# Reshaping a nanobody interface on MraZ

The surface that this nanobody covered on MraZ, a transcriptional regulator from an unclassified Elusimicrobiota bacterium, had three parts. One helix presented aromatic side chains among glutamates, neighboring strands offered a mixed polar and hydrophobic patch, and another helical stretch was rich in lysine and arginine.

Target sequence, possibly a single domain of the protein: MLIGLYEYSIDLKGRLFIPAKFREGKNKTFIVTIGLDKCLYVYPFEKWYKLEERLENLPFKDKTEERAFKRILLSGATEVKADFQGRILLPNNLRQYAILKNNVVIIGVSNRIEIWSKDLWDKYNKSTKPLFTKHASSLEI

Starting nanobody: DVQLQASGGGSVQAGGSLRLSCVASQNVSRFRMLGWYRQVPGSQRERVALIFLSTIDYAGSVEGRFTISRDNAKNSIYLQMNNLKPEDSAVYYCRAKEDEAYWGQGTQVTVSS

Co-folded model of the target and the binder:
Amino acid sequence: MLIGLYEYSIDLKGRLFIPAKFREGKNKTFIVTIGLDKCLYVYPFEKWYKLEERLENLPFKDKTEERAFKRILLSGATEVKADFQGRILLPNNLRQYAILKNNVVIIGVSNRIEIWSKDLWDKYNKSTKPLFTKHASSLEI
Amino acid sequence: DVQLQASGGGSVQAGGSLRLSCVASQNVSRFRMLGWYRQVPGSQRERVALIFLSTIDYAGSVEGRFTISRDNAKNSIYLQMNNLKPEDSAVYYCRAKEDEAYWGQGTQVTVSS
Repeated sequence: MLIGLYEYSIDLKGRLFIPAKFREGKNKTFIVTIGLDKCLYVYPFEKWYKLEERLENLPFKDKTEERAFKRILLSGATEVKADFQGRILLPNNLRQYAILKNNVVIIGVSNRIEIWSKDLWDKYNKSTKPLFTKHASSLEI
Repeated sequence: DVQLQASGGGSVQAGGSLRLSCVASQNVSRFRMLGWYRQVPGSQRERVALIFLSTIDYAGSVEGRFTISRDNAKNSIYLQMNNLKPEDSAVYYCRAKEDEAYWGQGTQVTVSS
């Protein structure tokens, strides 16, 4: 299970460290795609192939709907390999989508990693913190 | 429509080797994911080995013992299985996926102790 928050920088070439805790699998391959909230979704290869298998078993109403969903999800997906130092090279188009600058936030969200610009992460947290406090109180955690 | 024909299964003593073959009715180079799965009765199919784009990945229980490969000229996928163990006994299925997944009919592997 991928958990935690890390603050890192992207270098001039677009390389970014992946926390060692997120690289414990034997495979150095990650699949990077667009996220729903102007962030990037990053899947260790083991999590990616399980997602692919789940997508095969989803109950779509028809083939047109299935094709559209898979195209949106998969069209931006890019295979990247971590180097020996644990860095991945983010393609420029993905960096532009997520508006990545020097400072990034990397979080574990159970089955995926998310990469956010620091600025967008801070805005997201500020706007959503009241919802967390409300729900945590009702769930007594 | 894609058809996959698996072969090469059989019975072997522990420590032995087998080579599974899977012939596709279409060019295997068009599929972004190729692989071998296995299933024992009463269980879900489990991943054994995958080729995804440039990445090859193995289940931990077979790493170092099994090798997946492909031969685009023969439209074939192979699984070389060395140092077989009784727990490797299962029906082995090949799989090819572009958007849709296609499965072979399976080939039985039985490893006796």

Residues are numbered sequentially along each chain, not by an antibody scheme. All structures and effects on binding described here were computed, and none was measured.

In the starting model, the binder's CDR2 lay across the strands and the aromatic helix, with its Phe52 against target Ile31, Phe45 and Trp48. CDR3 reached toward target Glu52, Glu56, Lys63 and Lys70. Each design introduced substitutions into the best nanobody so far, called the parent sequence, and was compared with it.

## The CDR3 edge and the CDR2 core

The first design, I56T + E100N, was predicted to bind about as tightly as the parent sequence, which was retained. Binder position 56 only grazed target Asn27 with either side chain. Binder Glu100 had formed a salt bridge with target Lys63 while lying near the like-charged Glu66, whereas Asn100 merely brushed Lys70. Losing an attraction and a repulsion together may have cost little.

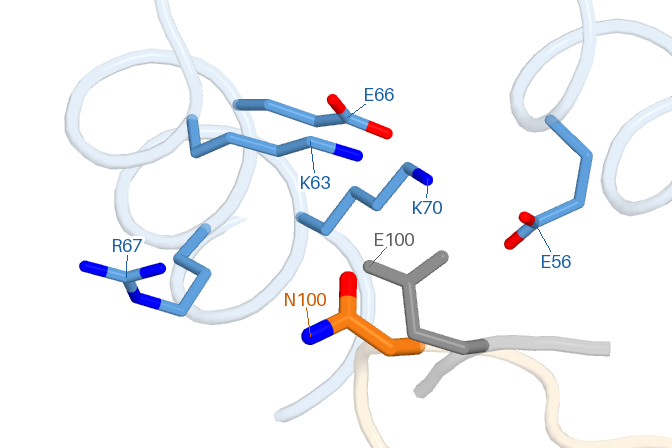
E100N near target Lys63, Glu66 and Lys70, with the old side chain in gray, the new one in orange and target residues in blue. Here and below, any dashes link polar atoms that lie close in one sampled model; some don't hold up in repeat predictions, and the text doesn't count them.

For F52Y + D57Y, the predicted effect was strongly negative, and the complex could no longer be modelled reliably. Binder Phe52 had occupied a hydrophobic patch, while Asp57 had hydrogen-bonded to target Asn27 and rested on Phe45. A buried hydroxyl at 52 or a bulky ring at 57 could have been responsible, but the pair did not separate them.

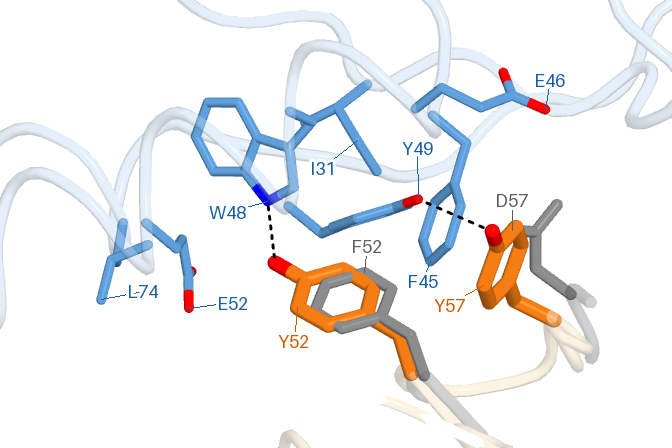
F52Y + D57Y beside target Ile31, Phe45, Glu46 and Trp48.

E100D alone left predicted affinity essentially unchanged and was not kept. The shorter Asp100 lost the salt bridge to target Lys63 and found no lasting partner, suggesting that this bridge contributed little overall.

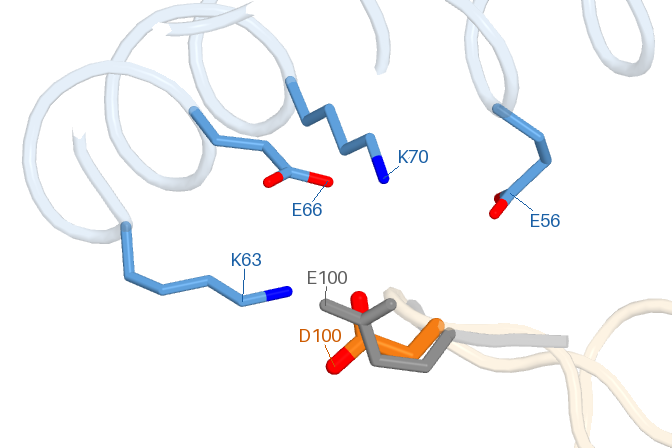
E100D with target Lys63, Glu66 and Lys70.

Y58D was computed to be highly unfavorable. Binder Tyr58 had made a backbone hydrogen bond to target Lys26, and the variant had no dependable binding geometry. That contact does not explain the loss, since aspartate has the same backbone. The ring may instead have supported the nanobody's own structure.

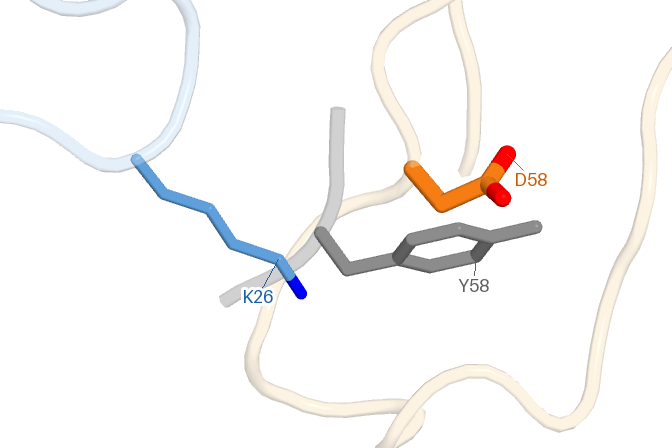
Y58D next to target Lys26.

The design D57I + K97N was predicted to bind far more weakly, again with an uncertain placement on the target. Binder Lys97 had formed salt bridges with target Glu52 and Glu56, which neutral asparagine cannot reproduce. Isoleucine also removed the polar group that binder Asp57 had offered target Asn27, so the blame could not be assigned to one position.

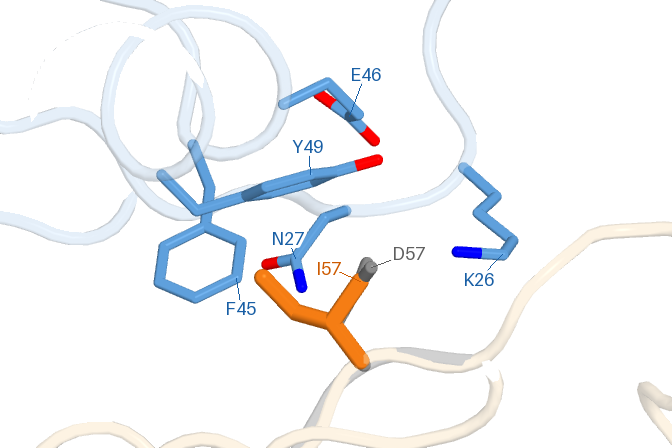
D57I, laid onto the earlier design's pose, near target Asn27, Phe45 and Glu46.

## CDR1 and the CDR2 flank

R32H + E100D was expected to leave affinity about where it was, so the parent sequence stood. Binder Arg32 had only skimmed target Leu74, whereas His32 lay against Glu52 and hydrogen-bonded to it. Asp100 again lacked a stable partner. Since E100D alone had been neutral, the histidine's new contacts apparently brought no net gain here.

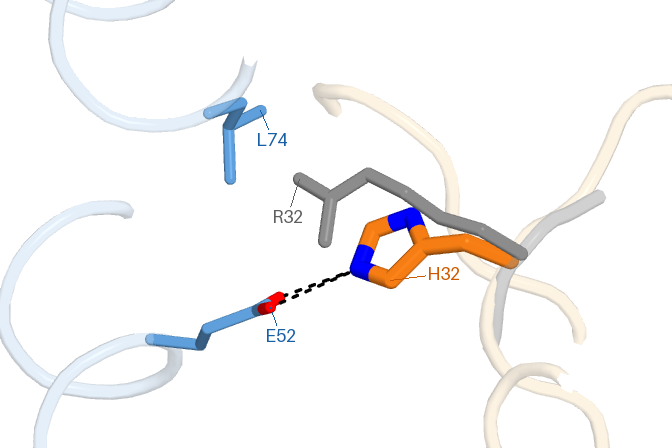
R32H with target Glu52 and Leu74.

S54D + Y58A was expected to reduce affinity, and no trustworthy arrangement of the complex emerged. Binder Ser54 had hydrogen-bonded to target Glu79, so aspartate would have brought like charges together. The design also removed the binder's Tyr58 ring, whose replacement had already been unfavorable. Either substitution could have mattered.

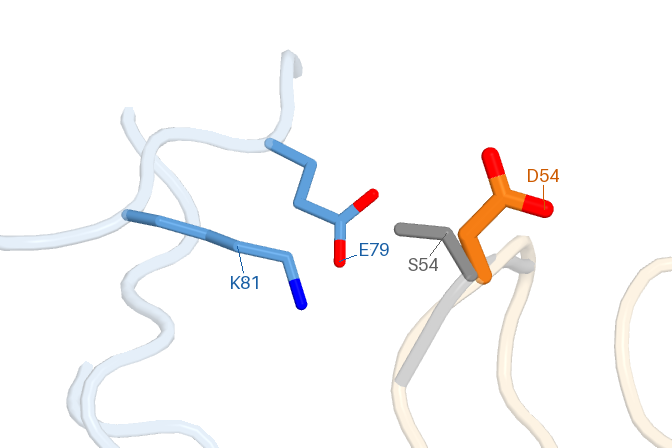
S54D beside target Glu79 and Lys81.

With D57K, the predicted effect was strongly positive, and this design became the parent sequence. Binder Asp57 had sat near the negative charge of target Glu46. Lys57 gave up the hydrogen bond to target Asn27 but still rested on Phase45's ring. Nearby, the binder's framework contacts rearranged: Arg47 exchanged its hydrogen bond to target Tyr49 for a salt bridge with Glu46, and Tyr37 switched from target Glu53 to Tyr49.

Charge reversal probably suited this acidic neighborhood, although Lys57 formed no salt bridge itself. Removing the acid was no guarantee, since tyrosine and isoleucine had done so in unfavorable pairs.

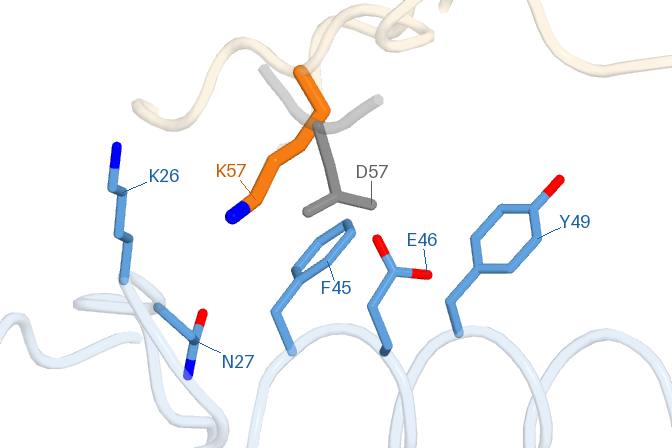
D57K among target Asn27, Phe45, Glu46 and Tyr49.

## The target's strands and basic helix

S54T + D99Y was predicted to bind more tightly, and both substitutions were carried forward. Thr54 preserved the serine's hydrogen bonds, including backbone bonds to target Glu79 and Lys81, and added another to Lys81. Tyr99 kept the aspartate's contacts with target Lys70 and extended the packing to Leu74. An aromatic ring can cover both a leucine and the hydrocarbon stem of a lysine, which may have helped, but neither substitution was tested alone.

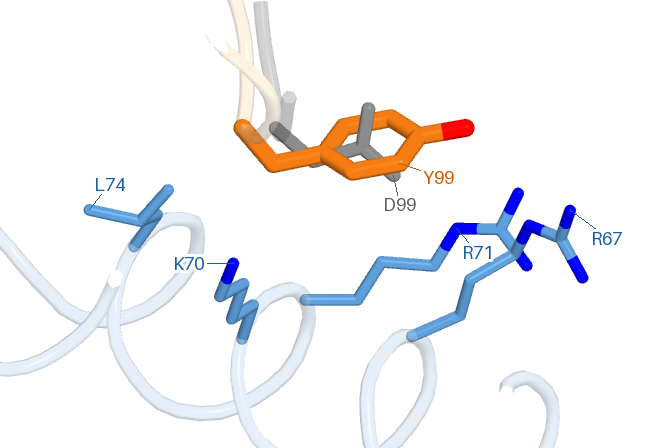
D99Y against target Arg67, Lys70, Arg71 and Leu74.

T55F was expected to reduce affinity sharply, and the binder's position became uncertain. Binder Thr55 had fitted against target Thr29 and hydrogen-bonded to Thr29 and Glu79. Phenylalanine lacks the hydroxyl and is much larger, so it probably could not fit this close polar junction.

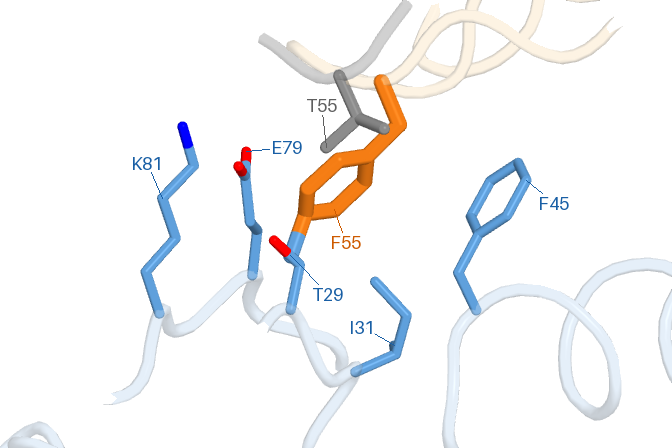
T55F near target Thr29, Phe45, Glu79 and Lys81.

L53H + T55Q was also computed to be very unfavorable. Binder Leu53 had leaned on target Glu79, but His53 hardly reached it, and Gln55 made only glancing contacts in place of the threonine's hydrogen bonds. Binder Phe52 lost its packing on target Trp48 as well. Together with T55F, this suggested that position 55 needed a small side chain as well as polarity, though His53 may have shared the cost.

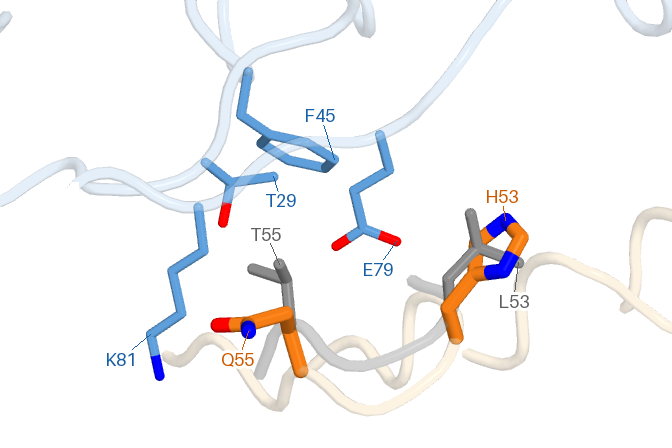
L53H + T55Q facing target Thr29, Glu79 and Lys81.

## The aromatic helix and the surrounding loops

The predicted effect of L50F + Y99P was large and negative. Phe50 retained the leucine's contacts with target Phe45 and Tyr49 and also reached Glu52. Pro99 touched target Lys70 and Arg71 but lost Leu74 and the backbone hydrogen bond to Lys70. The whole nanobody shifted, and its Met33 and Tyr37 lost their contacts with target Tyr49. Extra bulk at 50 or proline's constrained backbone may have displaced it, and new polar contacts elsewhere did not compensate.

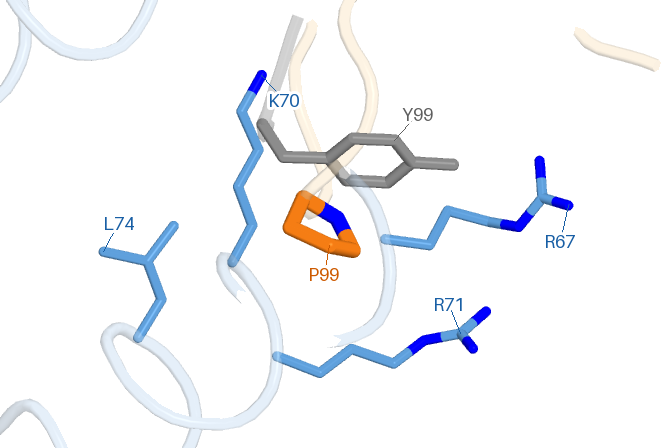
Y99P beside target Lys70, Arg71 and Leu74.

L50I + A101P was computed to be roughly neutral and was not adopted. Ile50 covered target Phe45 and Tyr49 as leucine had, consistent with their similar size and hydrophobicity. Pro101 settled against target Glu56, which alanine had scarcely touched, while binder Arg95 lost a salt bridge to target Glu53.

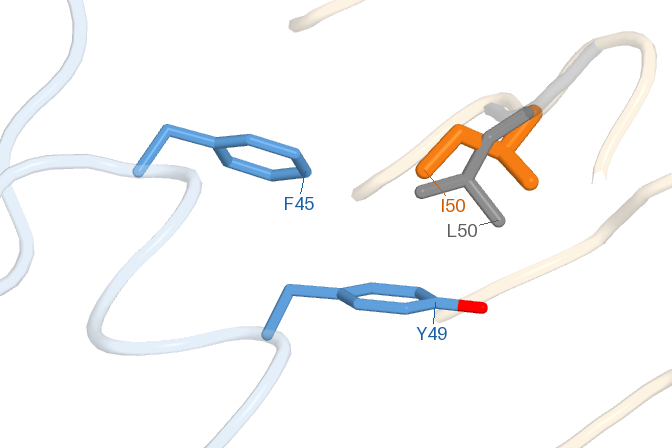
L50I against target Phe45 and Tyr49.

R32H + A101N was expected to enhance affinity and became the parent sequence. Binder Arg32 had by then been resting on target Leu74. His32 kept that contact and added packing and a hydrogen bond with Glu52, while Asn101 made firmer contact with target Glu56 than alanine had. R32H had appeared in a neutral design earlier, so the gain could have come from Asn101, from the changed background or from the combination.

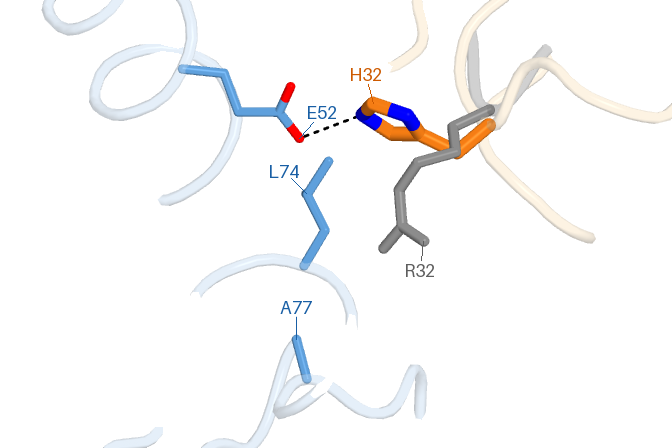
R32H with target Glu52, Leu74 and Ala77.

F52H + L53F was predicted to bind more weakly and was set aside. His52 gained a hydrogen bond to target Glu52 and stayed on Phe45, but lost Ile31 and Trp48. Phe53 made little contact with target Glu79, and binder Thr54 and Thr55 each lost hydrogen bonding to the strands. A new polar contact apparently could not make up for the poorer fit of CDR2.

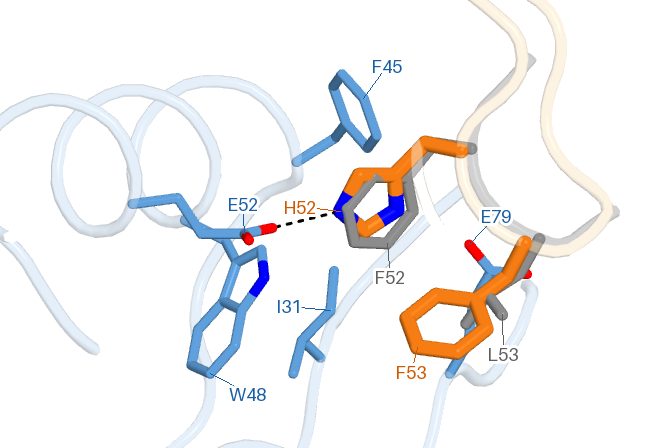
F52H + L53F among target Ile31, Phe45, Trp48, Glu52 and Glu79.

For L50S + Y99H, the predicted effect was strongly negative, and no reliable complex was obtained. In the parent sequence, binder Leu50 had covered target Phe45 and Tyr49, while Tyr99 had spread across Arg67, Lys70, Arg71 and Leu74. Both replacements were smaller and more polar, and probably weakened packing at one or both sites.

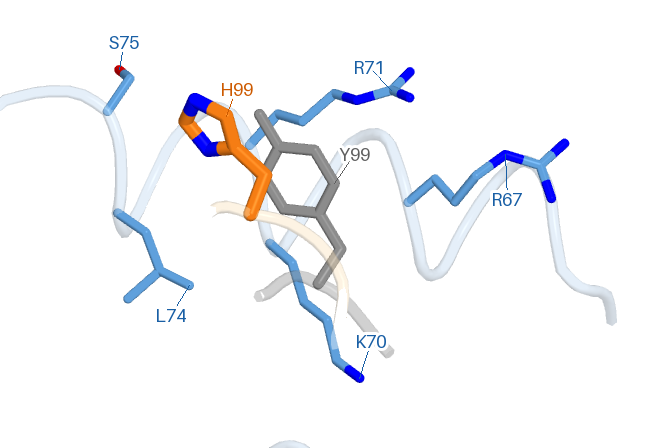
Y99H near target Arg67, Lys70, Arg71 and Leu74.

## What the MraZ surface asks of a binder

The best design carried R32H + S54T + D57K + D99Y + A101N. It was predicted to bind far more tightly than the starting nanobody, with a confidently modelled interface.

Final sequence: DVQLQASGGGSVQAGGSLRLSCVASQNVSRFHMLGWYRQVPGSQRERVALIFLTTIKYAGSVEGRFTISRDNAKNSIYLQMNNLKPEDSAVYYCRAKEYENYWGQGTQVTVSS

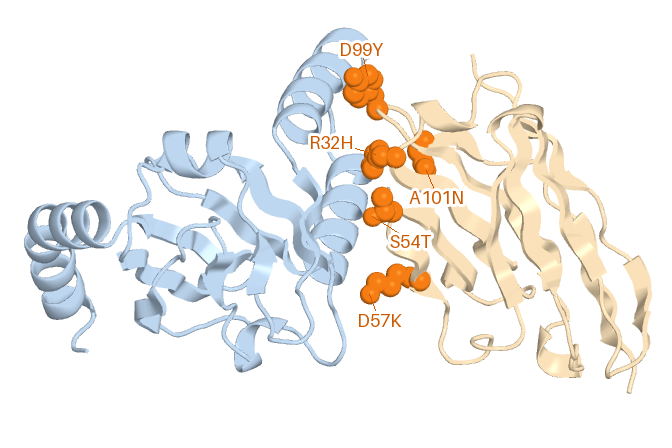
The final complex, with the target in pale blue, the binder in pale orange and side chains that differ from the start as orange spheres.

The predictions favored a hydrophobic center over target Ile31, Phase45, Trp48 and Tyr49, supplied by phenylalanine at binder position 52 and leucine or isoleucine at 50. Along the strands, they favored Leu53 and small hydroxyl-bearing residues at 54 and 55, facing target Thr29, Glu79 and Lys81.

Around the target's glutamates, the preferred binder was positively charged. Lys57 was the only substitution shown to help by itself, and the salt bridges came from binder Arg47, Arg95 and Lys97. Tyr99 covered the target's basic helix and Leu74, while His32 and Asn101 met target Glu52 and Glu56, though each entered as part of a pair. Binder positions 56 and 100 tolerated the substitutions tried.

The clearest things to avoid were an acid at binder position 57, bulk at 55 and replacement of Tyr58, especially by aspartate. Paired substitutions also argued, less directly, against an acid at 54, polar rings at 52 and the loss of Lys97 or Tyr99. Overall, the predictions favored preserving the close fit of CDR2 and matching the charges around it.